# Changing a nanobody at the strands of a Clostridium protein

The surface this binder covers is made mostly of beta strands, with a few loop residues joining in. It offers a tyrosine and a phenylalanine, several positively charged lysines, and a scattering of small and polar side chains. It belongs to the ORFA polypeptide from Clostridium, possibly one domain of it, and the binder is a 125-residue nanobody.

Target sequence: MKQDALITGVKKYNFKNNDGENVKGAKISYLIDESDTDGENITGYLPRQASIKDMSLISGLVELPGVYEINFKTVSGANNKEELKIIGIDFQKSCDFKNVFVG

Starting nanobody: QVQLVETGGGLVQAGGSLRLSCAASGRSLSNYDIAWFRQAPGTEREFVALIVPFGSTKYADSVKGRFVISRDNDKNMAYLQMNSLKSEDTAIYYCGADGFGFSPDLTSPEEYDYWGQGTQVTVSS

A model of the two together, with the target as the first chain:
């Protein structure tokens, strides 16, 4: 499954395990053009997050915030529910984020 | 939103074992860093152990070799196996989940957005 997303940030792990090895991995924060409004307690577009083990997937995230195409694979999740795993991230276009705040 | 509930605490003799469980609801834990912290009266929450989504772990020096953190994403659970318990392990144990915090150093309680209510562990000599 492919999804256009505004990726807003990436946080790489910065710690060593007890064997002194650097822990590989990162988390990304992103938005999609799909409202999270549920008619009760949520209005608007809430940030989503995902964990990425393969650091090659995030090496191109130099333009943040930016518009990317995220490739997902469906995997088994908790309580027999399906979950999505990121298998690819492709740059689409720059986001003029700084001009959002210019009056 | 993630809701966490700790269970498995209790009274145990020194040298004994307990297994704490952290059950999550609301969202899957599969993308969350999970940690156990503990707090004795009059102290700040102290890091005990963490596990990232891909299984890498880190332990506080005081528990290394005695405690084992694990996760079962299919059951939406995390666990802390506590062996060779000592009186200084007496504390309330909290399970925390880190969504997307401000720092990649996961040993501080400020990095965790979601917490359970805690479960008391009392080790008698």

All structures and effects on binding here are computed estimates, not measurements. Residues are numbered sequentially along each chain, not by an antibody scheme. Each mutant is built on the best design so far, called the template, and compared with it.

## Serine 30 to threonine

If serine 30 in CDR1 becomes threonine, predicted binding stays about flat. The binder's Ser30 hydrogen bonds to the target's Glu83, while threonine finds no lasting partner. That bond seems dispensable, and the template stays.

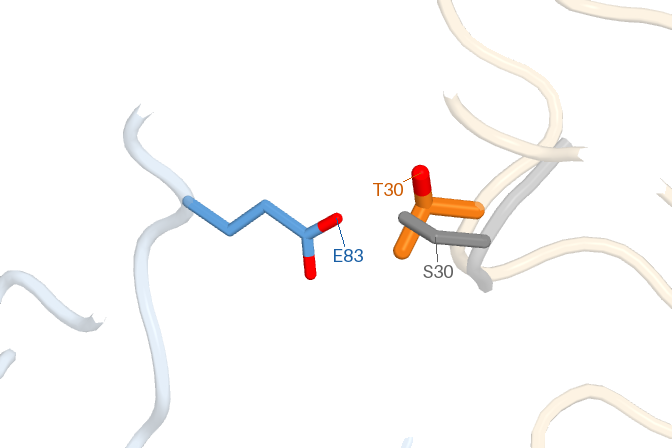
Serine 30 to threonine near Glu83, with the old side chain gray, the new one orange and target residues blue. In every panel, a dashed line is a polar contact in that particular model; only those that persist from model to model count as bonds in the text.

## Valine 52 to alanine

The modelled effect of valine 52 to alanine is severely detrimental. In CDR2, valine rests against the target's Tyr13 and Phe15, but with alanine the nanobody cannot be placed reliably. A lone methyl group probably leaves too much space beside those rings. Valine stays.

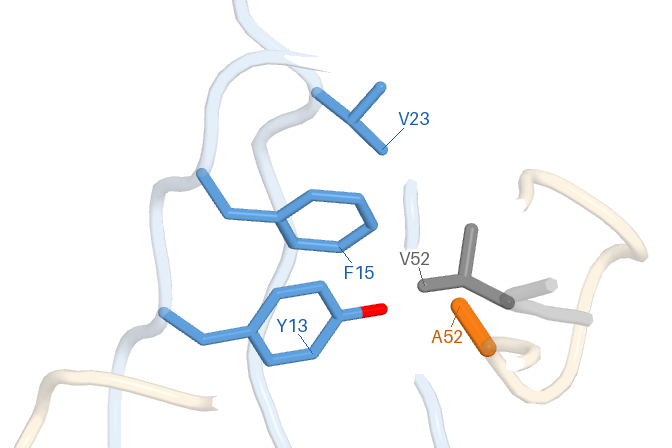
Valine 52 to alanine, with the target's Tyr13, Phe15 and Val23.

## Lysine 58 to leucine

The mutant bearing lysine 58 to leucine is predicted to stick better than the template. This CDR2 lysine lies against the target's Phe15. Leucine keeps that contact and adds one with Asn17, and an uncharged, greasy side chain plausibly makes a better neighbour for the ring. Although hydrogen bonds to the target's Glu83 and Asn18 disappear elsewhere, this mutant becomes the template.

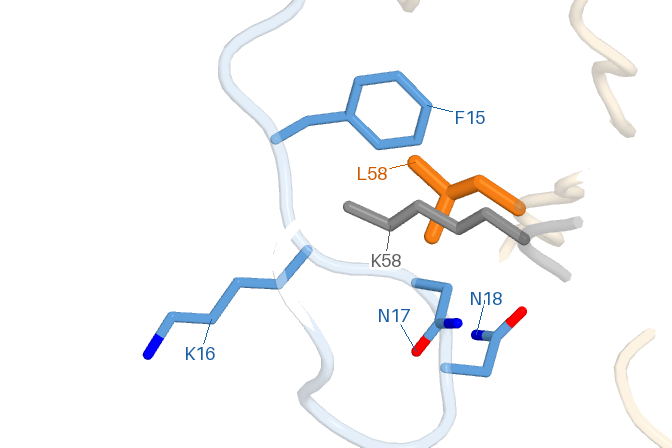
Lysine 58 to leucine, with the target's Phe15, Lys16, Asn17 and Asn18.

## Phenylalanine 54 to isoleucine, glutamate 111 to aspartate

Changing phenylalanine 54 to isoleucine and glutamate 111 to aspartate sharply decreases predicted affinity. In the template, Phe54 of CDR2 covers the target's Ser51, Ile52 and Lys53, and Glu111 of CDR3 forms a salt bridge with its Lys11. The mutant yields no trustworthy complex. Either the missing ring or the shorter acid could be responsible, and neither change is kept.

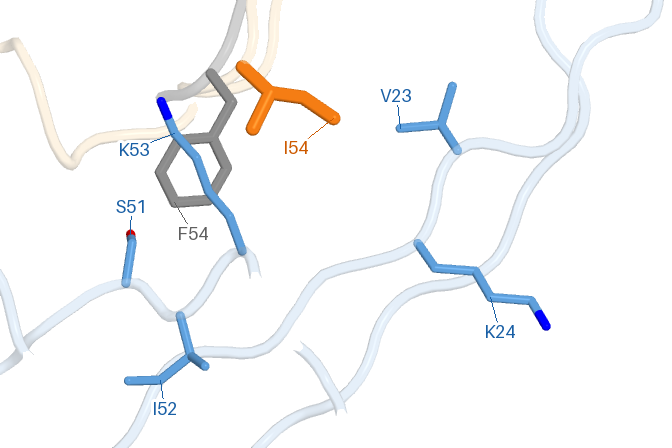
Phenylalanine 54 to isoleucine, with the target's Val23, Lys24, Ser51, Ile52 and Lys53.

## Asparagine 31 to serine

Asparagine 31 to serine appears neutral in the model. Both versions of this CDR1 residue touch the target's Ala50 and use their backbone to hydrogen bond with its Gln49 and Ser51. Serine trades a side-chain bond to the Ser51 backbone for one to Gln49, apparently an even exchange. The template keeps asparagine.

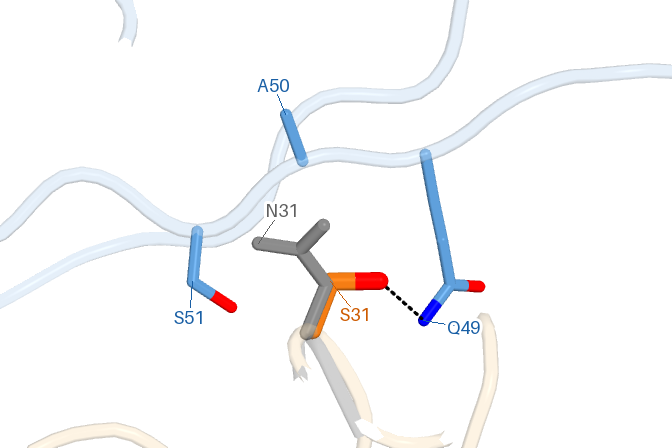
Asparagine 31 to serine, with the target's Gln49, Ala50 and Ser51.

## Tyrosine 32 to histidine, valine 52 to methionine

With tyrosine 32 changed to histidine and valine 52 to methionine, computed binding deteriorates badly. Tyr32 in CDR1 had leaned on the target's Gln49, and Val52 on its Tyr13 and Phe15; now the model cannot settle on a bound arrangement. Given the alanine result, position 52 may need a close fit, but histidine could also be at fault. Both changes are dropped.

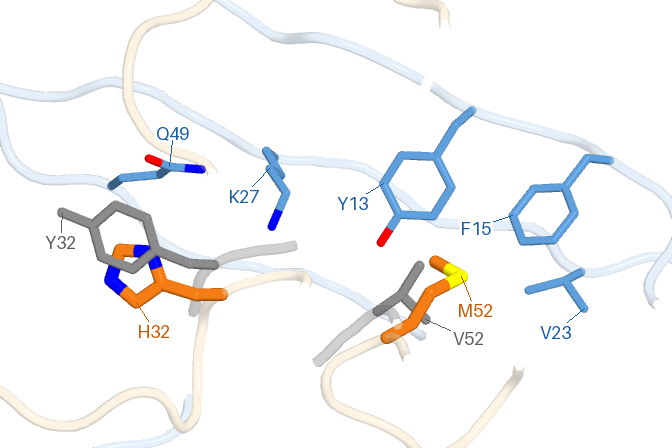
Tyrosine 32 to histidine and valine 52 to methionine, with the target's Tyr13, Phe15, Val23, Lys27 and Gln49.

## Aspartate 33 to isoleucine

If aspartate 33 in CDR1 becomes isoleucine, predicted binding goes up. Aspartate touches and hydrogen bonds to the target's Tyr13 and forms a salt bridge with its Lys27. Isoleucine keeps only the nonpolar contact with Tyr13. Stripping water from a charge is costly, so hydrocarbon may suit this spot better even without those bonds. Elsewhere, the binder's Tyr32 gains a hydrogen bond to the target's Gln49, and its Lys64 regains one to the Asn18 backbone. This is the new template.

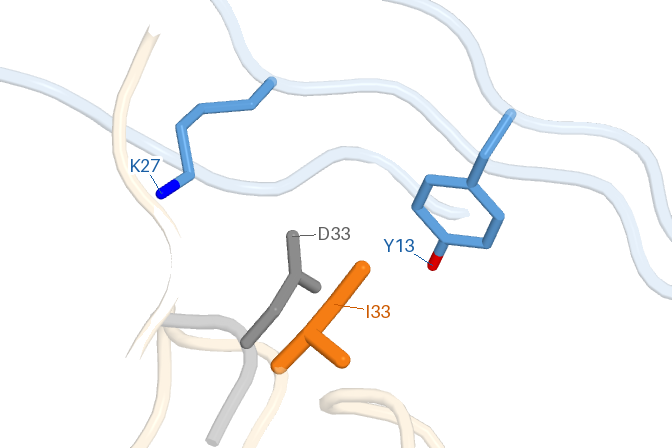
Aspartate 33 to isoleucine, with the target's Tyr13 and Lys27.

## Tyrosine 32 to aspartate, serine 56 to alanine

The combined effect of tyrosine 32 to aspartate and serine 56 to alanine is predicted to be favorable. Position 32 gives up its contact and hydrogen bond with the target's Gln49 for a salt bridge with Lys27. The binder's Arg27 now bonds to Gln49, though it also comes near that like-charged lysine. In CDR2, alanine touches the target's Val23 just as serine did. Either the charge pair or the less polar contact could help, and both changes enter the template.

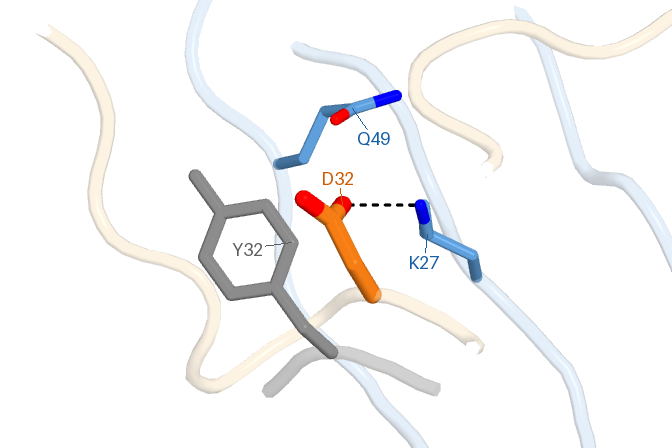
Tyrosine 32 to aspartate, with the target's Lys27 and Gln49.

## Asparagine 31 to tryptophan, threonine 57 to tyrosine

The mutant with asparagine 31 to tryptophan and threonine 57 to tyrosine is expected to stick far worse than the template. Tryptophan lies along the target's Gln49, Ala50 and Ser51 but loses asparagine's hydrogen bonds to Gln49 and Ser51. Position 57 in CDR2 only grazes the target's Phe15 and Asn17 in either form. The lost bonds are a plausible cause, though tyrosine cannot be cleared. The template stands.

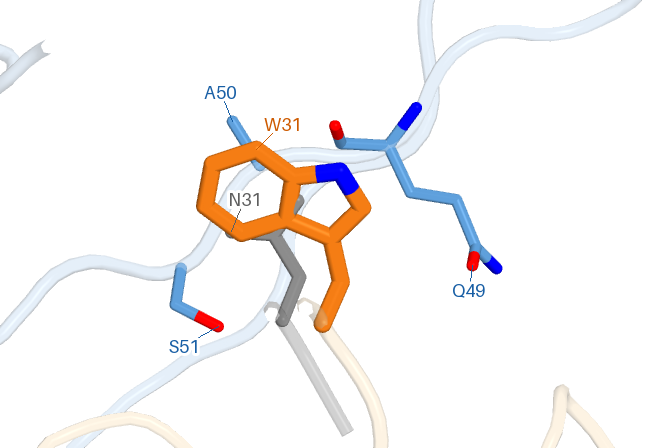
Asparagine 31 to tryptophan, with the target's Gln49, Ala50 and Ser51.

## Phenylalanine 54 to leucine

Changing phenylalanine 54 to leucine greatly decreases modelled affinity. Of the ring's target partners, Ser51, Ile52 and Lys53, leucine retains only the last, and the binder's Asn31 also loses its snug fit against Ser51. Being hydrophobic is apparently not enough here; a broad, flat ring may be needed. Phenylalanine stays.

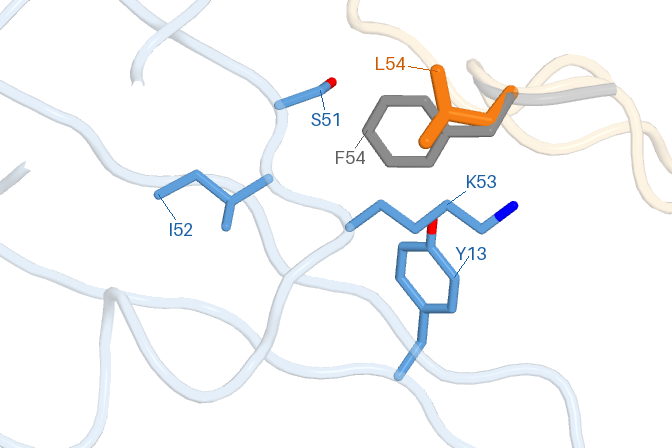
Phenylalanine 54 to leucine, with the target's Tyr13, Ser51, Ile52 and Lys53.

## Glycine 99 to serine

Glycine 99 to serine appears to compromise binding in the model. This CDR3 glycine hydrogen bonds through its backbone to the target's Lys27 and Gln49. Serine keeps the first bond but reaches Gln49 with its side chain instead. Next door, the binder's Asp98 exchanges its salt bridge with Lys27 for a backbone hydrogen bond, suggesting the loop has shifted. The change is dropped.

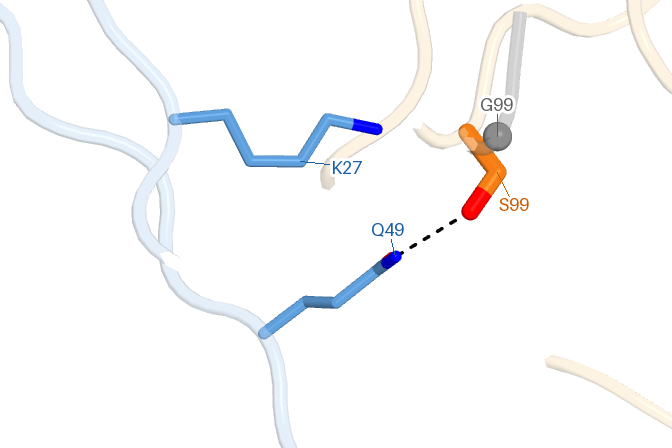
Glycine 99 to serine, with the target's Lys27 and Gln49.

## Glycine 99 to histidine

With glycine 99 changed to histidine, predicted binding falls below the template's. Histidine likewise replaces the backbone bond to the target's Gln49 with a side-chain bond, and the binder's Asp98 again loses its salt bridge. Its Leu106 also leaves the target's Tyr13. Since small and large replacements behave alike, the loop probably relies on glycine's compactness or flexibility. Glycine remains.

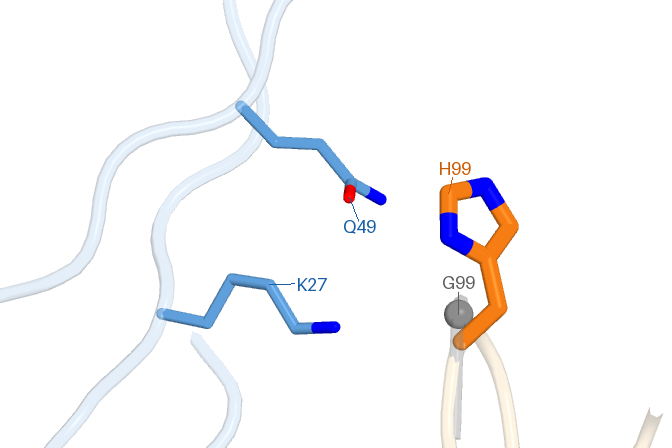
Glycine 99 to histidine, with the target's Lys27 and Gln49.

## Asparagine 31 to tyrosine, phenylalanine 54 to glutamate

If asparagine 31 becomes tyrosine and phenylalanine 54 becomes glutamate, computed binding goes down steeply. Tyrosine touches the target's Gln49, Ala50 and Ser51 without any of asparagine's hydrogen bonds. Glutamate bonds to the target's Tyr13 and still meets Lys53, but leaves Ser51 and Ile52. Both changes echo earlier losses, so the blame cannot be divided. Neither is kept.

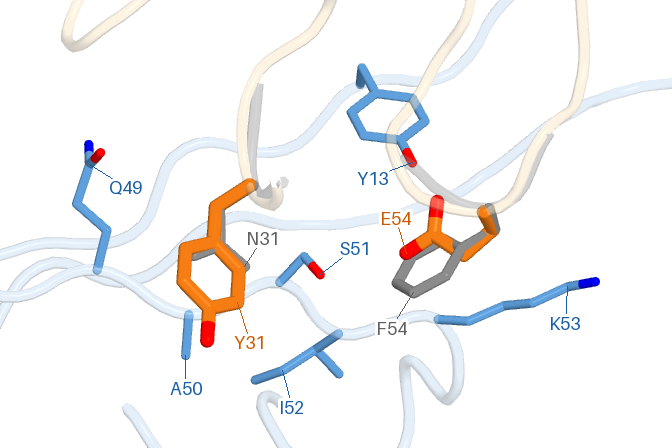
Asparagine 31 to tyrosine and phenylalanine 54 to glutamate, with the target's Tyr13, Gln49, Ala50, Ser51, Ile52 and Lys53.

## Phenylalanine 102 to arginine

The predicted effect of phenylalanine 102 to arginine is favorable. This CDR3 phenylalanine has no consistent target partner, and arginine merely brushes the target's Lys11, so direct contacts do not explain the gain. Elsewhere, the binder's Ser103 and Asp74 gain hydrogen bonds to the target's Lys11 and Ala78, respectively, while Asp98 loses a salt bridge with Lys11. The binder's Phe54 trades the target's Ser51 and Ile52 for Val23. This mutant becomes the template.

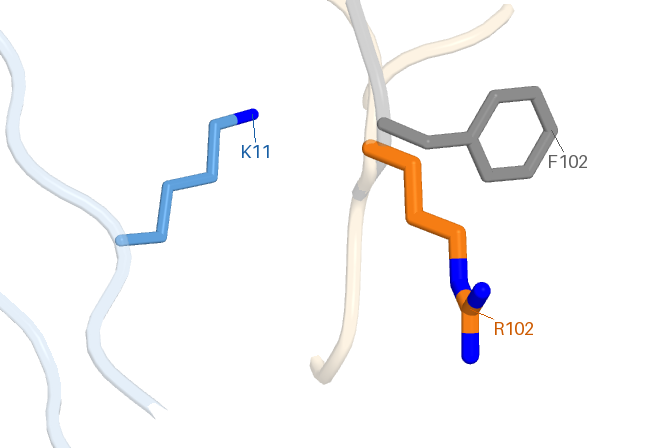
Phenylalanine 102 to arginine, with the target's Lys11.

## Leucine 58 to valine, aspartate 98 to serine

The mutant carrying leucine 58 to valine and aspartate 98 to serine is modelled to stick much worse than the template. Valine preserves leucine's contacts with the target's Phe15 and Asn17. Serine, being uncharged, offers the target's Lys27 only a backbone hydrogen bond in place of a salt bridge. That loss is a likely contributor, but the shorter valine may matter too. Both changes are dropped.

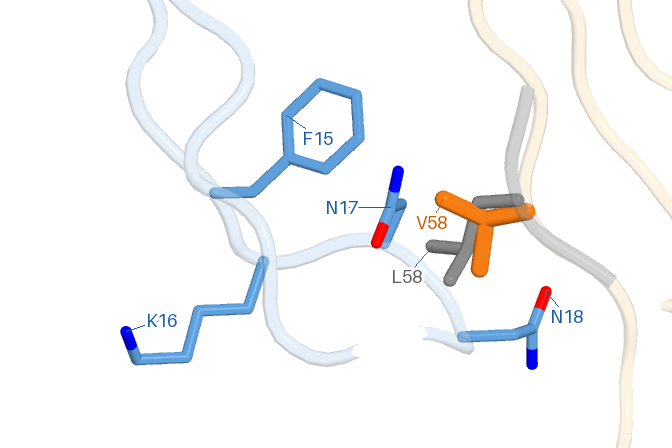
Leucine 58 to valine, with the target's Phe15, Lys16, Asn17 and Asn18.

## Aspartate 32 to glycine

Changing aspartate 32 to glycine sharply decreases expected affinity. The salt bridge with the target's Lys27 gives way to faint contact with Lys27 and Ser51. The binder's Arg27 and Asn31 also lose hydrogen bonds, to the target's Gln49 and Lys27 respectively. Aspartate probably both pairs with the lysine and steadies CDR1, and it stays.

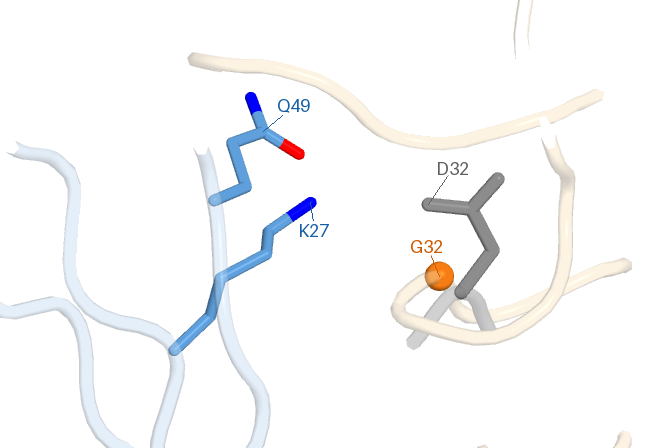
Aspartate 32 to glycine, with the target's Lys27 and Gln49.

## What this target wants

The best design overall carries tyrosine 32 to aspartate, aspartate 33 to isoleucine, serine 56 to alanine, lysine 58 to leucine and phenylalanine 102 to arginine. It is predicted to bind far better than the starting nanobody, with a confidently modelled interface.

Final nanobody: QVQLVETGGGLVQAGGSLRLSCAASGRSLSNDIIAWFRQAPGTEREFVALIVPFGATLYADSVKGRFVISRDNDKNMAYLQMNSLKSEDTAIYYCGADGFGRSPDLTSPEEYDYWGQGTQVTVSS

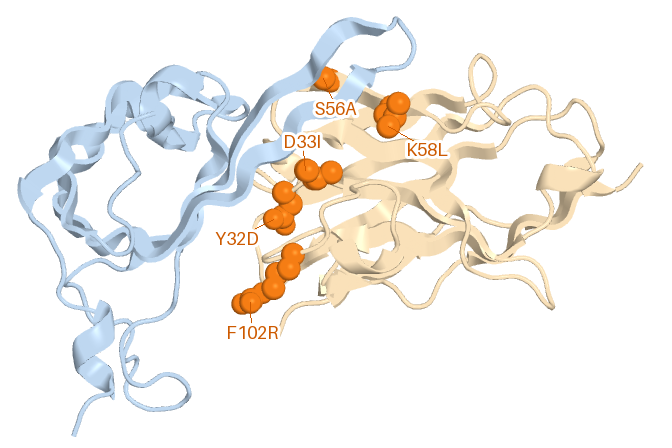
The final complex, with the target pale blue, the binder pale orange and side chains that differ from the start as orange spheres.

The predictions favor nonpolar side chains around the target's Tyr13 and Phe15: Ile33, Val52 and Leu58 on the binder, accompanied by Leu50 and Leu106. They also favor phenylalanine at binder position 54, which ends up against the target's Tyr13, Val23 and Lys53.

Acids are favored near the target's lysines, but placement matters. The binder's Asp32 and Asp98 pair with Lys27 and its Glu111 with Lys11, whereas position 33 does better without a charge. Binder position 31 suits a small polar residue that can hydrogen bond along the target's Gln49 to Ser51, and position 99 suits glycine. Arginine is preferred to phenylalanine at 102, for unclear reasons.

The predictions argue against shrinking the binder's Val52, removing the ring at 54, stripping the side chain from 32 or adding one at 99. Bulky aromatics at 31 and the loss of the acid at 98 also look risky, though both appear only alongside other changes.